A minibinder against a Tsukamurella tail assembly chaperone

The starting design is a 93-residue helical binder that lays its first and fifth helices against the target, a tail assembly chaperone from Tsukamurella.

Target: MASPTKKAPAKKAPAKKAAPRTAEQRNADNVSRFAEFRARAQKIREDGSIPELKPYIVTAAELDDGIDADVVLSPPTTLAQRTALDRAIRNSDFVSIVAIMGGEGALNRMVAAFDRIADDVNDATRLFAGFGYSVVNHLNGKGAADVPGGTPAS

Starting binder: SKGLLALLYRIVQESGFMSPKTRRIFELLFQYLMTDDPEEAERLRREALEAIQEAIDNSKDKGSPYIQRLRRLYERLEANDADPSDIFSIFMP

Structure prediction before any mutation:
């Protein structure tokens, strides 16, 4: 019984599956993060000294797809939009994020752009994810690290 | 198109995933995609090949998915057959 048969490389806990943080703990942390984000945004708006969040804009020239209009991803203006957006961000659901902020037309247009340039669906998916992170970082303004993929330590 | 390349460049910069070590490689490759001058393109291609090889050689985890993607990019670039998707997808999450 002196043989330490542990394969040294095989023990590292996979990212917190049975670690100190359960799925319920991660969800509670995300809910708290959302409440904190809303409270800060509300306080800033009430002070009247912080500029409004700006839309994320992809110009017609950048897309270069024959459509003479920009893609405009707007911050939410209703509670329904705001809650749906927060859930999508928490789940790293970039498809829903773009559809909520810009509508199905904007989503389809962005997908078509990445399909046009990508070699295959995996590359297109990676490009779209990069776009999603860029949009989320824009919304967060000061906390890019606070939403590094919308999931805790994936 | 040059417009879509500019968008992809902005996305890479704003996504926050690029390390300083990989930034040199990215900048060389972006310039390679943007130039219309064949002699500049050839110089940039050769410089990028050298930078990629150095990154592979200096890596402590040569089996990582990132390094494997760099090896594929190296092969495509060496064959003068790399395209924007080969390049930008490496620098996305």
């Amino acid at each position: 019984m002196a043989s330490p048969t542990k394969k040294a490389p095989a023990k590292k806990a996979p990212a917190k599956k049975a670690a100190p943080r359960t799925a319920e703990q991660r969800n509670a942390d995300n809910v708290s993060r959302f409440a904190e984000f809303r409270a800060r945004a509300q306080k800033i708006r009430e002070d009247g000294s912080i500029p409004e969040l700006k839309p994320y804009i992809v110009t017609a020239a950048e897309l270069d797809d024959g459509i003479d209009a920009d893609v405009v991803l707007s911050p939410p203006t209703t509670l329904a939009q705001r809650t749906a957006l927060d859930r999508a961000i928490r789940n790293s659901d970039f498809v829903s994020i773009v559809a909520i902020m810009g509508g199905e037309g904007a989503l389809n247009r962005m997908v078509a752009a990445f399909d046009r340039i990508a070699d295959d669906v995996n590359d297109a998916t990676r490009l779209f994810a990069g776009f999603g992170y860029s949009v989320v970082n824009h919304l967060n303004g000061k906390g890019a690290a606070d939403v590094p993929g919308g999931t805790p330590a994936s | 198109s040059k417009g879509l390349l500019a968008l992809l460049y902005r996305i890479v910069q704003e996504s926050g995933f690029m390390s300083p070590k990989t930034r040199r490689i990215f900048e060389l490759l972006f310039q390679y995609l943007m130039t219309d001058d064949p002699e500049e393109a050839e110089r940039l291609r050769r410089e990028a090949l050298e930078a990629i090889q150095e990154a592979i050689d200096n890596s402590k985890d040569k089996g990582s998915p990132y390094i494997q993607r760099l090896r594929r990019l190296y092969e495509r670039l060496e064959a003068n057959d790399a395209d924007p998707s080969d390049i930008f997808s490496i620098f996305m999450p």

On helix 1, Leu4, Leu7, Leu8 and Ile11 cover a largely hydrophobic target surface that includes Val58, Phe114, Ile117 and Phe131, while Arg10 forms a salt bridge with target Glu62. Helix 5 sits by target Asp119 and Asp123, and the binder's tail reaches target Arg126. All structures and effects described here come from modelling, and none has been checked by experiment. Each mutant is compared with the baseline, the best design up to that point.

A6R+Q13V+K60E+M92L is predicted to bind more tightly and becomes the baseline. Leu92 keeps methionine's packing against target Arg126 and Leu127 and adds Gly130, though its backbone hydrogen bond to Arg126 goes. Val13 only grazes the target, and the other two make no lasting contact. Better tail packing is plausible, but the binder also shifts and no edit is isolated.

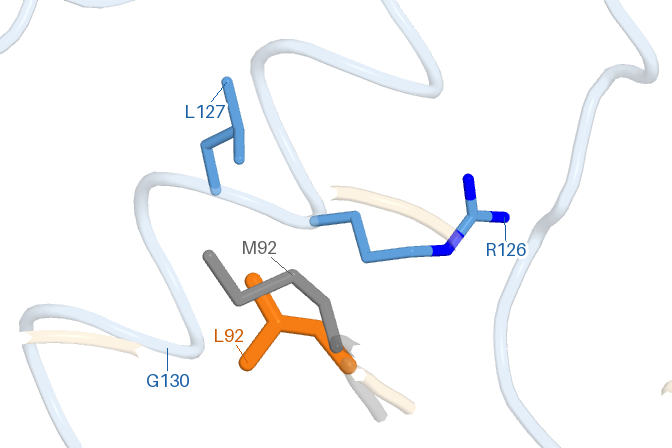
M92L beside target Arg126, Leu127 and Gly130, with the old side chain gray, the new one orange and target residues blue. Here and below, any dashes link polar atoms that lie close in one sampled model; a bond that most other predictions lack is treated as absent in the text.

I11T+E75A ranks about level with the baseline and is not kept. The smaller Thr11 loses target Phe114 but still packs against Gly130 and Phe131, which may be enough here. Position 75 stays off the interface.

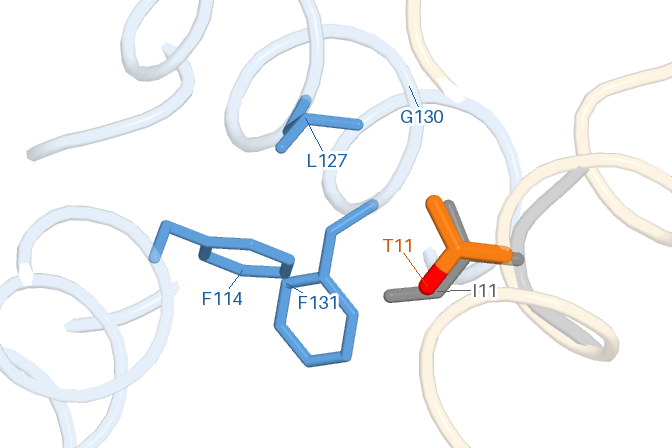
I11T with target Phe114, Gly130 and Phe131.

F17M+P84M+S85K is expected to reduce affinity sharply. Positions 17 and 84 lose their packing on target Tyr133 and Ile117, respectively. Lys85 gains a salt bridge to target Asp119 but gives up serine's hydrogen bonds to that residue's backbone and to Asp123. A favorable charge apparently cannot make up for these combined losses.

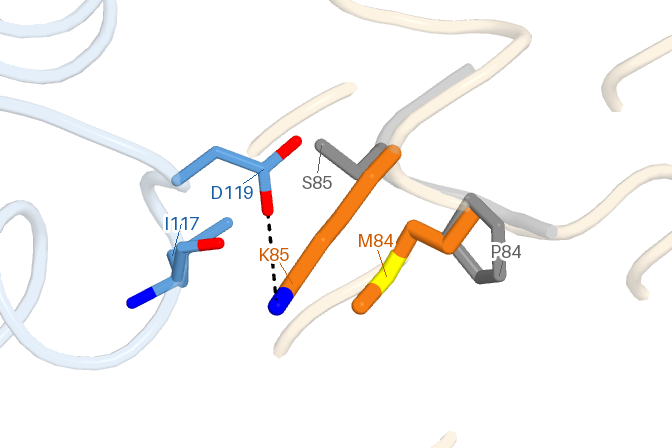
S85K and P84M near target Ile117 and Asp119.

S1N+P93H ranks lower. Asn1 loses serine's hydrogen bond to target Asp64, and His93 trades a backbone hydrogen bond to target Arg126 for packing on Tyr133. Loosening either end of the binder could be responsible.

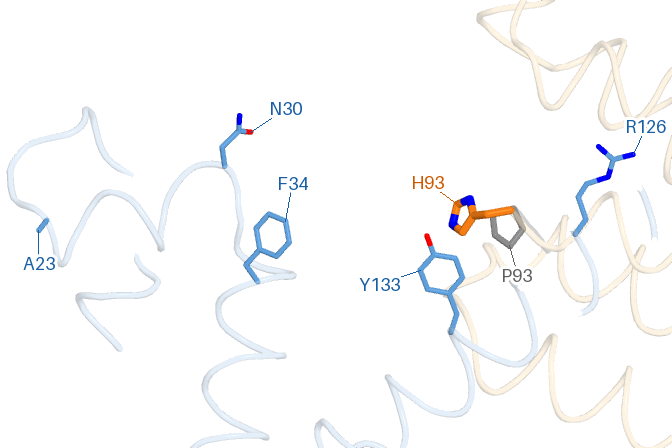
P93H with target Arg126 and Tyr133.

R10L+Y66H+R76E+D81G ranks far lower, and its placement on the target is uncertain. Of the replaced residues, only Arg10 had lasting contacts, the salt bridge to target Glu62 and a hydrogen bond to the Ile57 backbone. Leucine's side chain can make neither, so it is the leading suspect, although the other edits might disturb the fold.

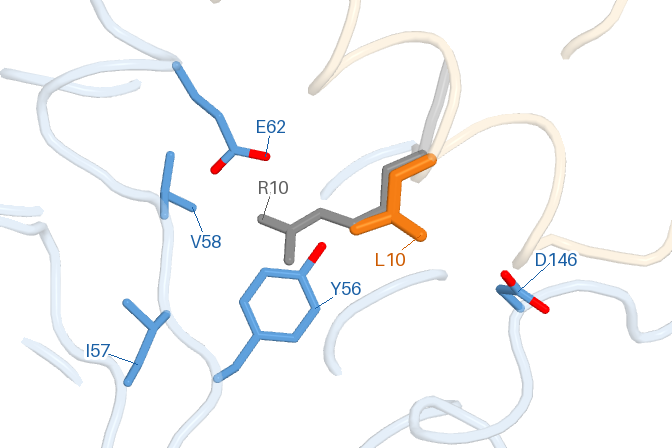
R10L laid onto the baseline pose, near target Ile57 and Glu62.

G3S+E14S leaves predicted affinity essentially unchanged and is set aside. Ser14 keeps hydrogen bonds to target Ser134 and Asn137 but loses the one to Tyr56, while Ser3 adds one to the backbone of target Ala61. The gain and loss may offset each other.

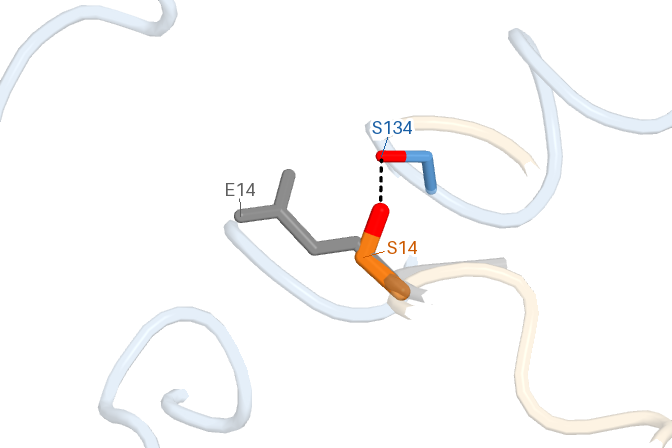
E14S beside target Ser134.

L7I+S89R+I90A+F91I is predicted to bind much more weakly, with no reliable binding mode. Leu7 had packed against target Val58 and Glu62, where a beta-branched isoleucine may fit poorly. Arg89 could bring positive charge close to target Arg126, and shrinking residues 90 and 91 might weaken the binder's own packing. These possibilities cannot be separated.

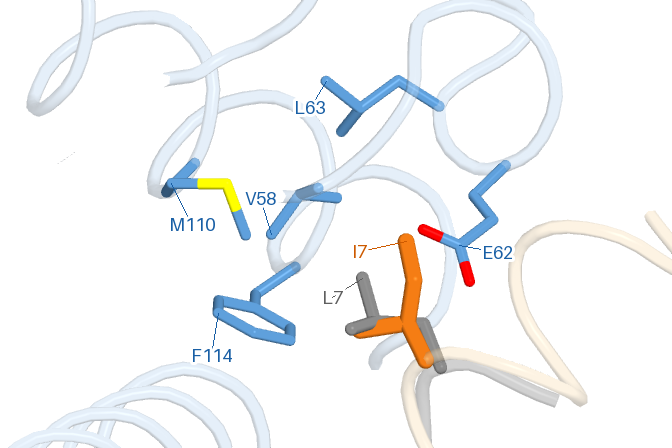
L7I among target Val58, Glu62, Met110 and Phe114.

R10M+R69F+D86E also ranks far lower and cannot be placed with confidence. Methionine has much of arginine's reach but cannot pair with target Glu62, again implicating position 10. Glu86 retains a negative charge where aspartate lay near target Asp119, and Arg69 had no persistent contact to lose.

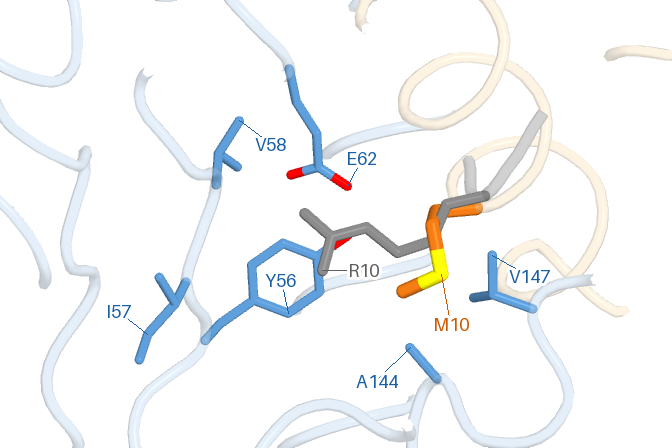
R10M near target Ile57, Val58 and Glu62.

For M18R+P65D+R72Y+D86S, predicted binding is about the same, so the baseline stands. Ser86 removes the like-charge pairing with target Asp119, and the other edited residues stay off the interface. The binder shifts, however, and its Leu8 and Ile11 both leave target Phe114, perhaps cancelling any benefit.

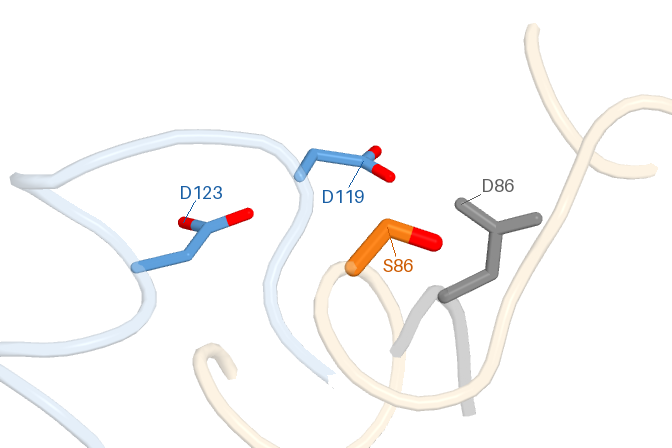
D86S near target Asp119 and Asp123.

M18Q+P65S+S89T+I90E makes no appreciable difference to the ranking and is dropped. Where serine only brushed the surface, Thr89 packs against target Asp123, Arg126 and Leu127 and makes a backbone hydrogen bond to Arg126. The other three make no lasting contact, and the interface does not explain why nothing is gained.

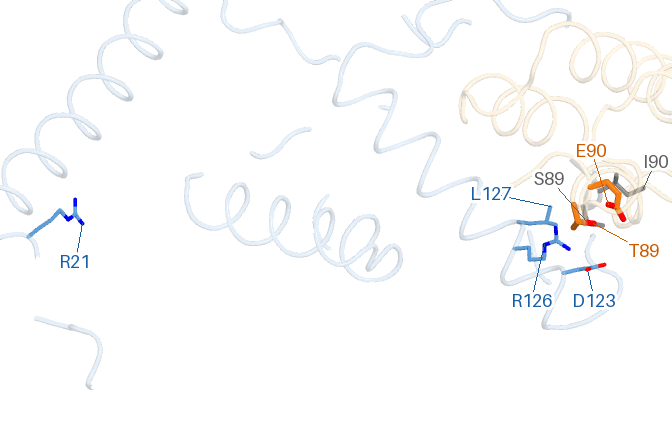
S89T and I90E with target Asp123, Arg126 and Leu127.

L8A+D86R is expected to enhance affinity and is carried forward. Arg86 replaces an acid facing an acidic patch and forms salt bridges with target Asp120 and Asp123. Ala8 surrenders most of leucine's packing on target Phe114, Ile117 and Leu127, while the binder resettles and its Leu4 picks up target Leu63 and Arg116. Charge reversal is the natural explanation, but the smaller residue 8 may help too.

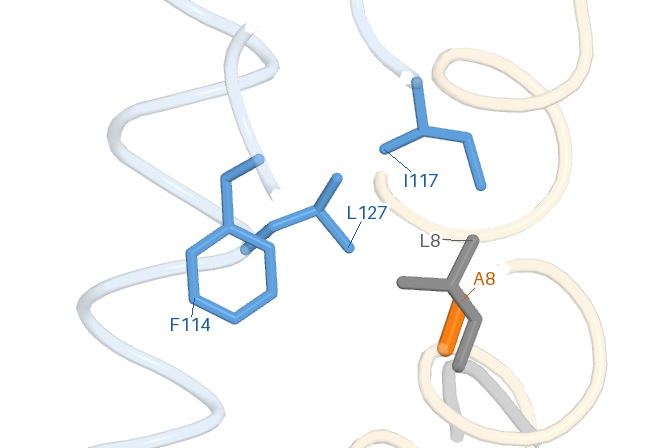
L8A with target Phe114, Ile117 and Leu127.

With S15G+F17I+P84E+R86D, expected affinity falls steeply and no dependable pose emerges. Asp86 cannot make arginine's salt bridges, and Glu84 adds another acid near the same patch. Gly15 may loosen the end of helix 1, where serine contacted target Gly130, Ser134 and Asn137, and Ile17 removes the ring that lay against target Tyr133. Earlier baselines carried Asp86, so that reversion is probably only part of the cause.

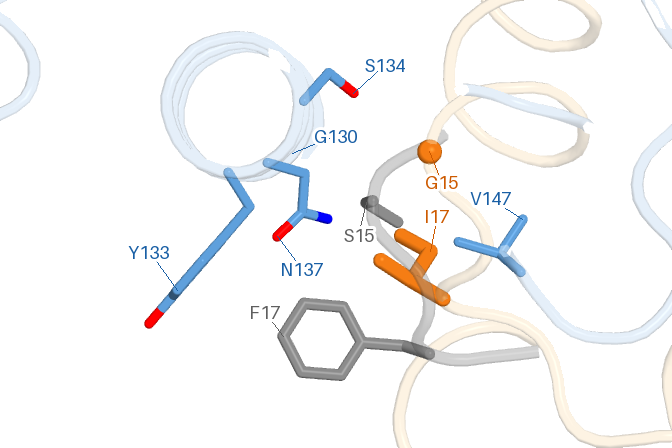
S15G and F17I laid onto the baseline pose, near target Gly130, Tyr133, Ser134 and Asn137.

I11T+N80G+D83S ranks higher and takes over as the baseline. Ser83 hydrogen-bonds to target Asp119, where aspartate had set like charges together. Thr11 again gives up target Phe114, but the binder's Leu7 now packs on it and on Met110. Gly80 has no lasting contact. Since I11T appeared earlier in a neutral mutant, Ser83 is the likelier contributor, though the background has changed.

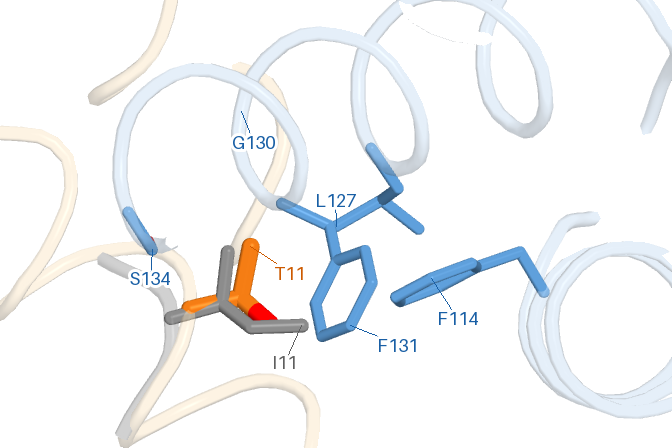
I11T among target Phe114, Gly130, Phe131 and Ser134.

V13M+S19P is predicted to bind about as tightly and is not adopted. Val13 had only skimmed target Ala144 and Val147, and Ser19 target Gly149. Neither replacement holds a contact, but there seems to have been little to lose.

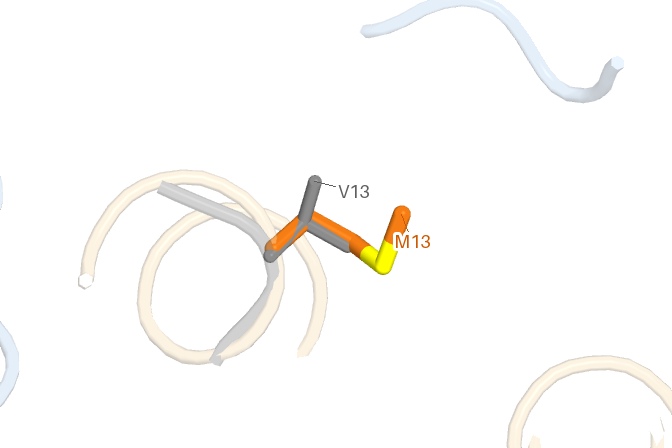
V13M, with no target residue close enough to be drawn.

R10L+F17M is predicted to bind more weakly. Leu10 finds target Val147 but loses arginine's contacts with Tyr56, Ile57 and Glu62. Met17 keeps target Tyr133 and loses Pro152. Both edits appeared in earlier lower-ranking mutants, and either could matter here.

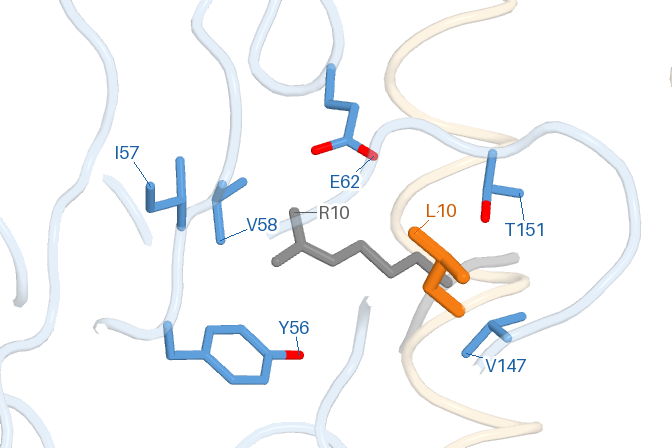
R10L with target Tyr56, Ile57, Glu62 and Val147.

S85R+F88V is expected to reduce affinity greatly. Arg85 reaches the backbone of target Arg116 but, like lysine, forfeits serine's hydrogen bonds to Asp119 and Asp123. The binder's Ser83 also loses its bond to Asp119, and Arg86 its bridge to Asp120, suggesting that a long side chain at 85 disrupts its neighbors. Residue 88 only grazes target Leu127 either way, though valine might alter the binder's core.

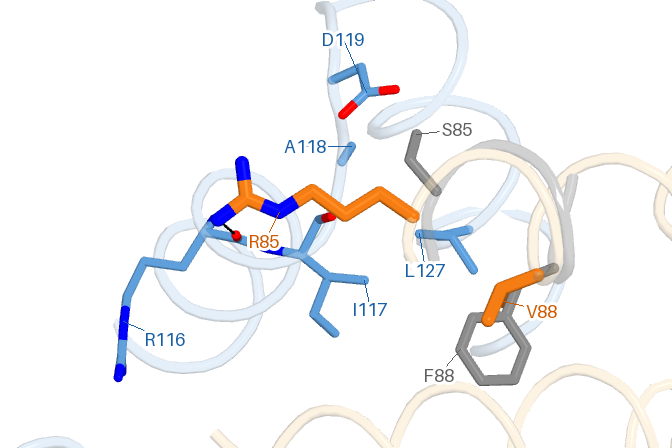
S85R and F88V with target Arg116, Asp119 and Leu127.

The best design overall carries A6R+L8A+I11T+Q13V+K60E+N80G+D83S+D86R+M92L. It ranks far higher than the start, and its interface is predicted with confidence.

Final binder: SKGLLRLAYRTVVESGFMSPKTRRIFELLFQYLMTDDPEEAERLRREALEAIQEAIDNSEDKGSPYIQRLRRLYERLEAGDASPSRIFSIFLP

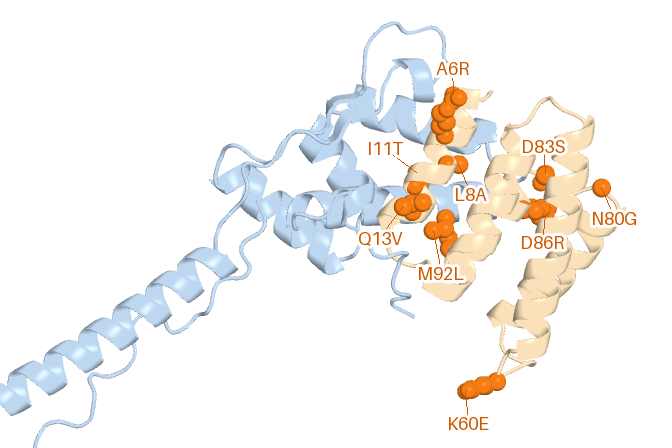
The final complex, with the target pale blue, the binder pale orange and the side chains that differ from the start as orange spheres.

The predictions favor hydrophobic packing from helix 1, with Leu4 and Leu7 covering the target surface around Phe114 and Ile117, while binder positions 8 and 11 can be as small as alanine and threonine. Around this, they favor Arg10 against target Glu62, Phe17 on target Tyr133, and Leu92 against target Arg126, Leu127 and Gly130. The binder's Ser1, Ser15 and Pro93 add hydrogen bonds and seem worth keeping.

At the target's acidic patch of Asp119, Asp120 and Asp123, the preferred arrangement is small hydrogen-bonding serines at binder positions 83 and 85, with arginine at 86. The things to avoid appear to be acids facing that patch, long basic side chains at 85, nonpolar replacements for Arg10 and loss of the ring at 17. Because every mutant combines edits, each of these preferences remains an inference.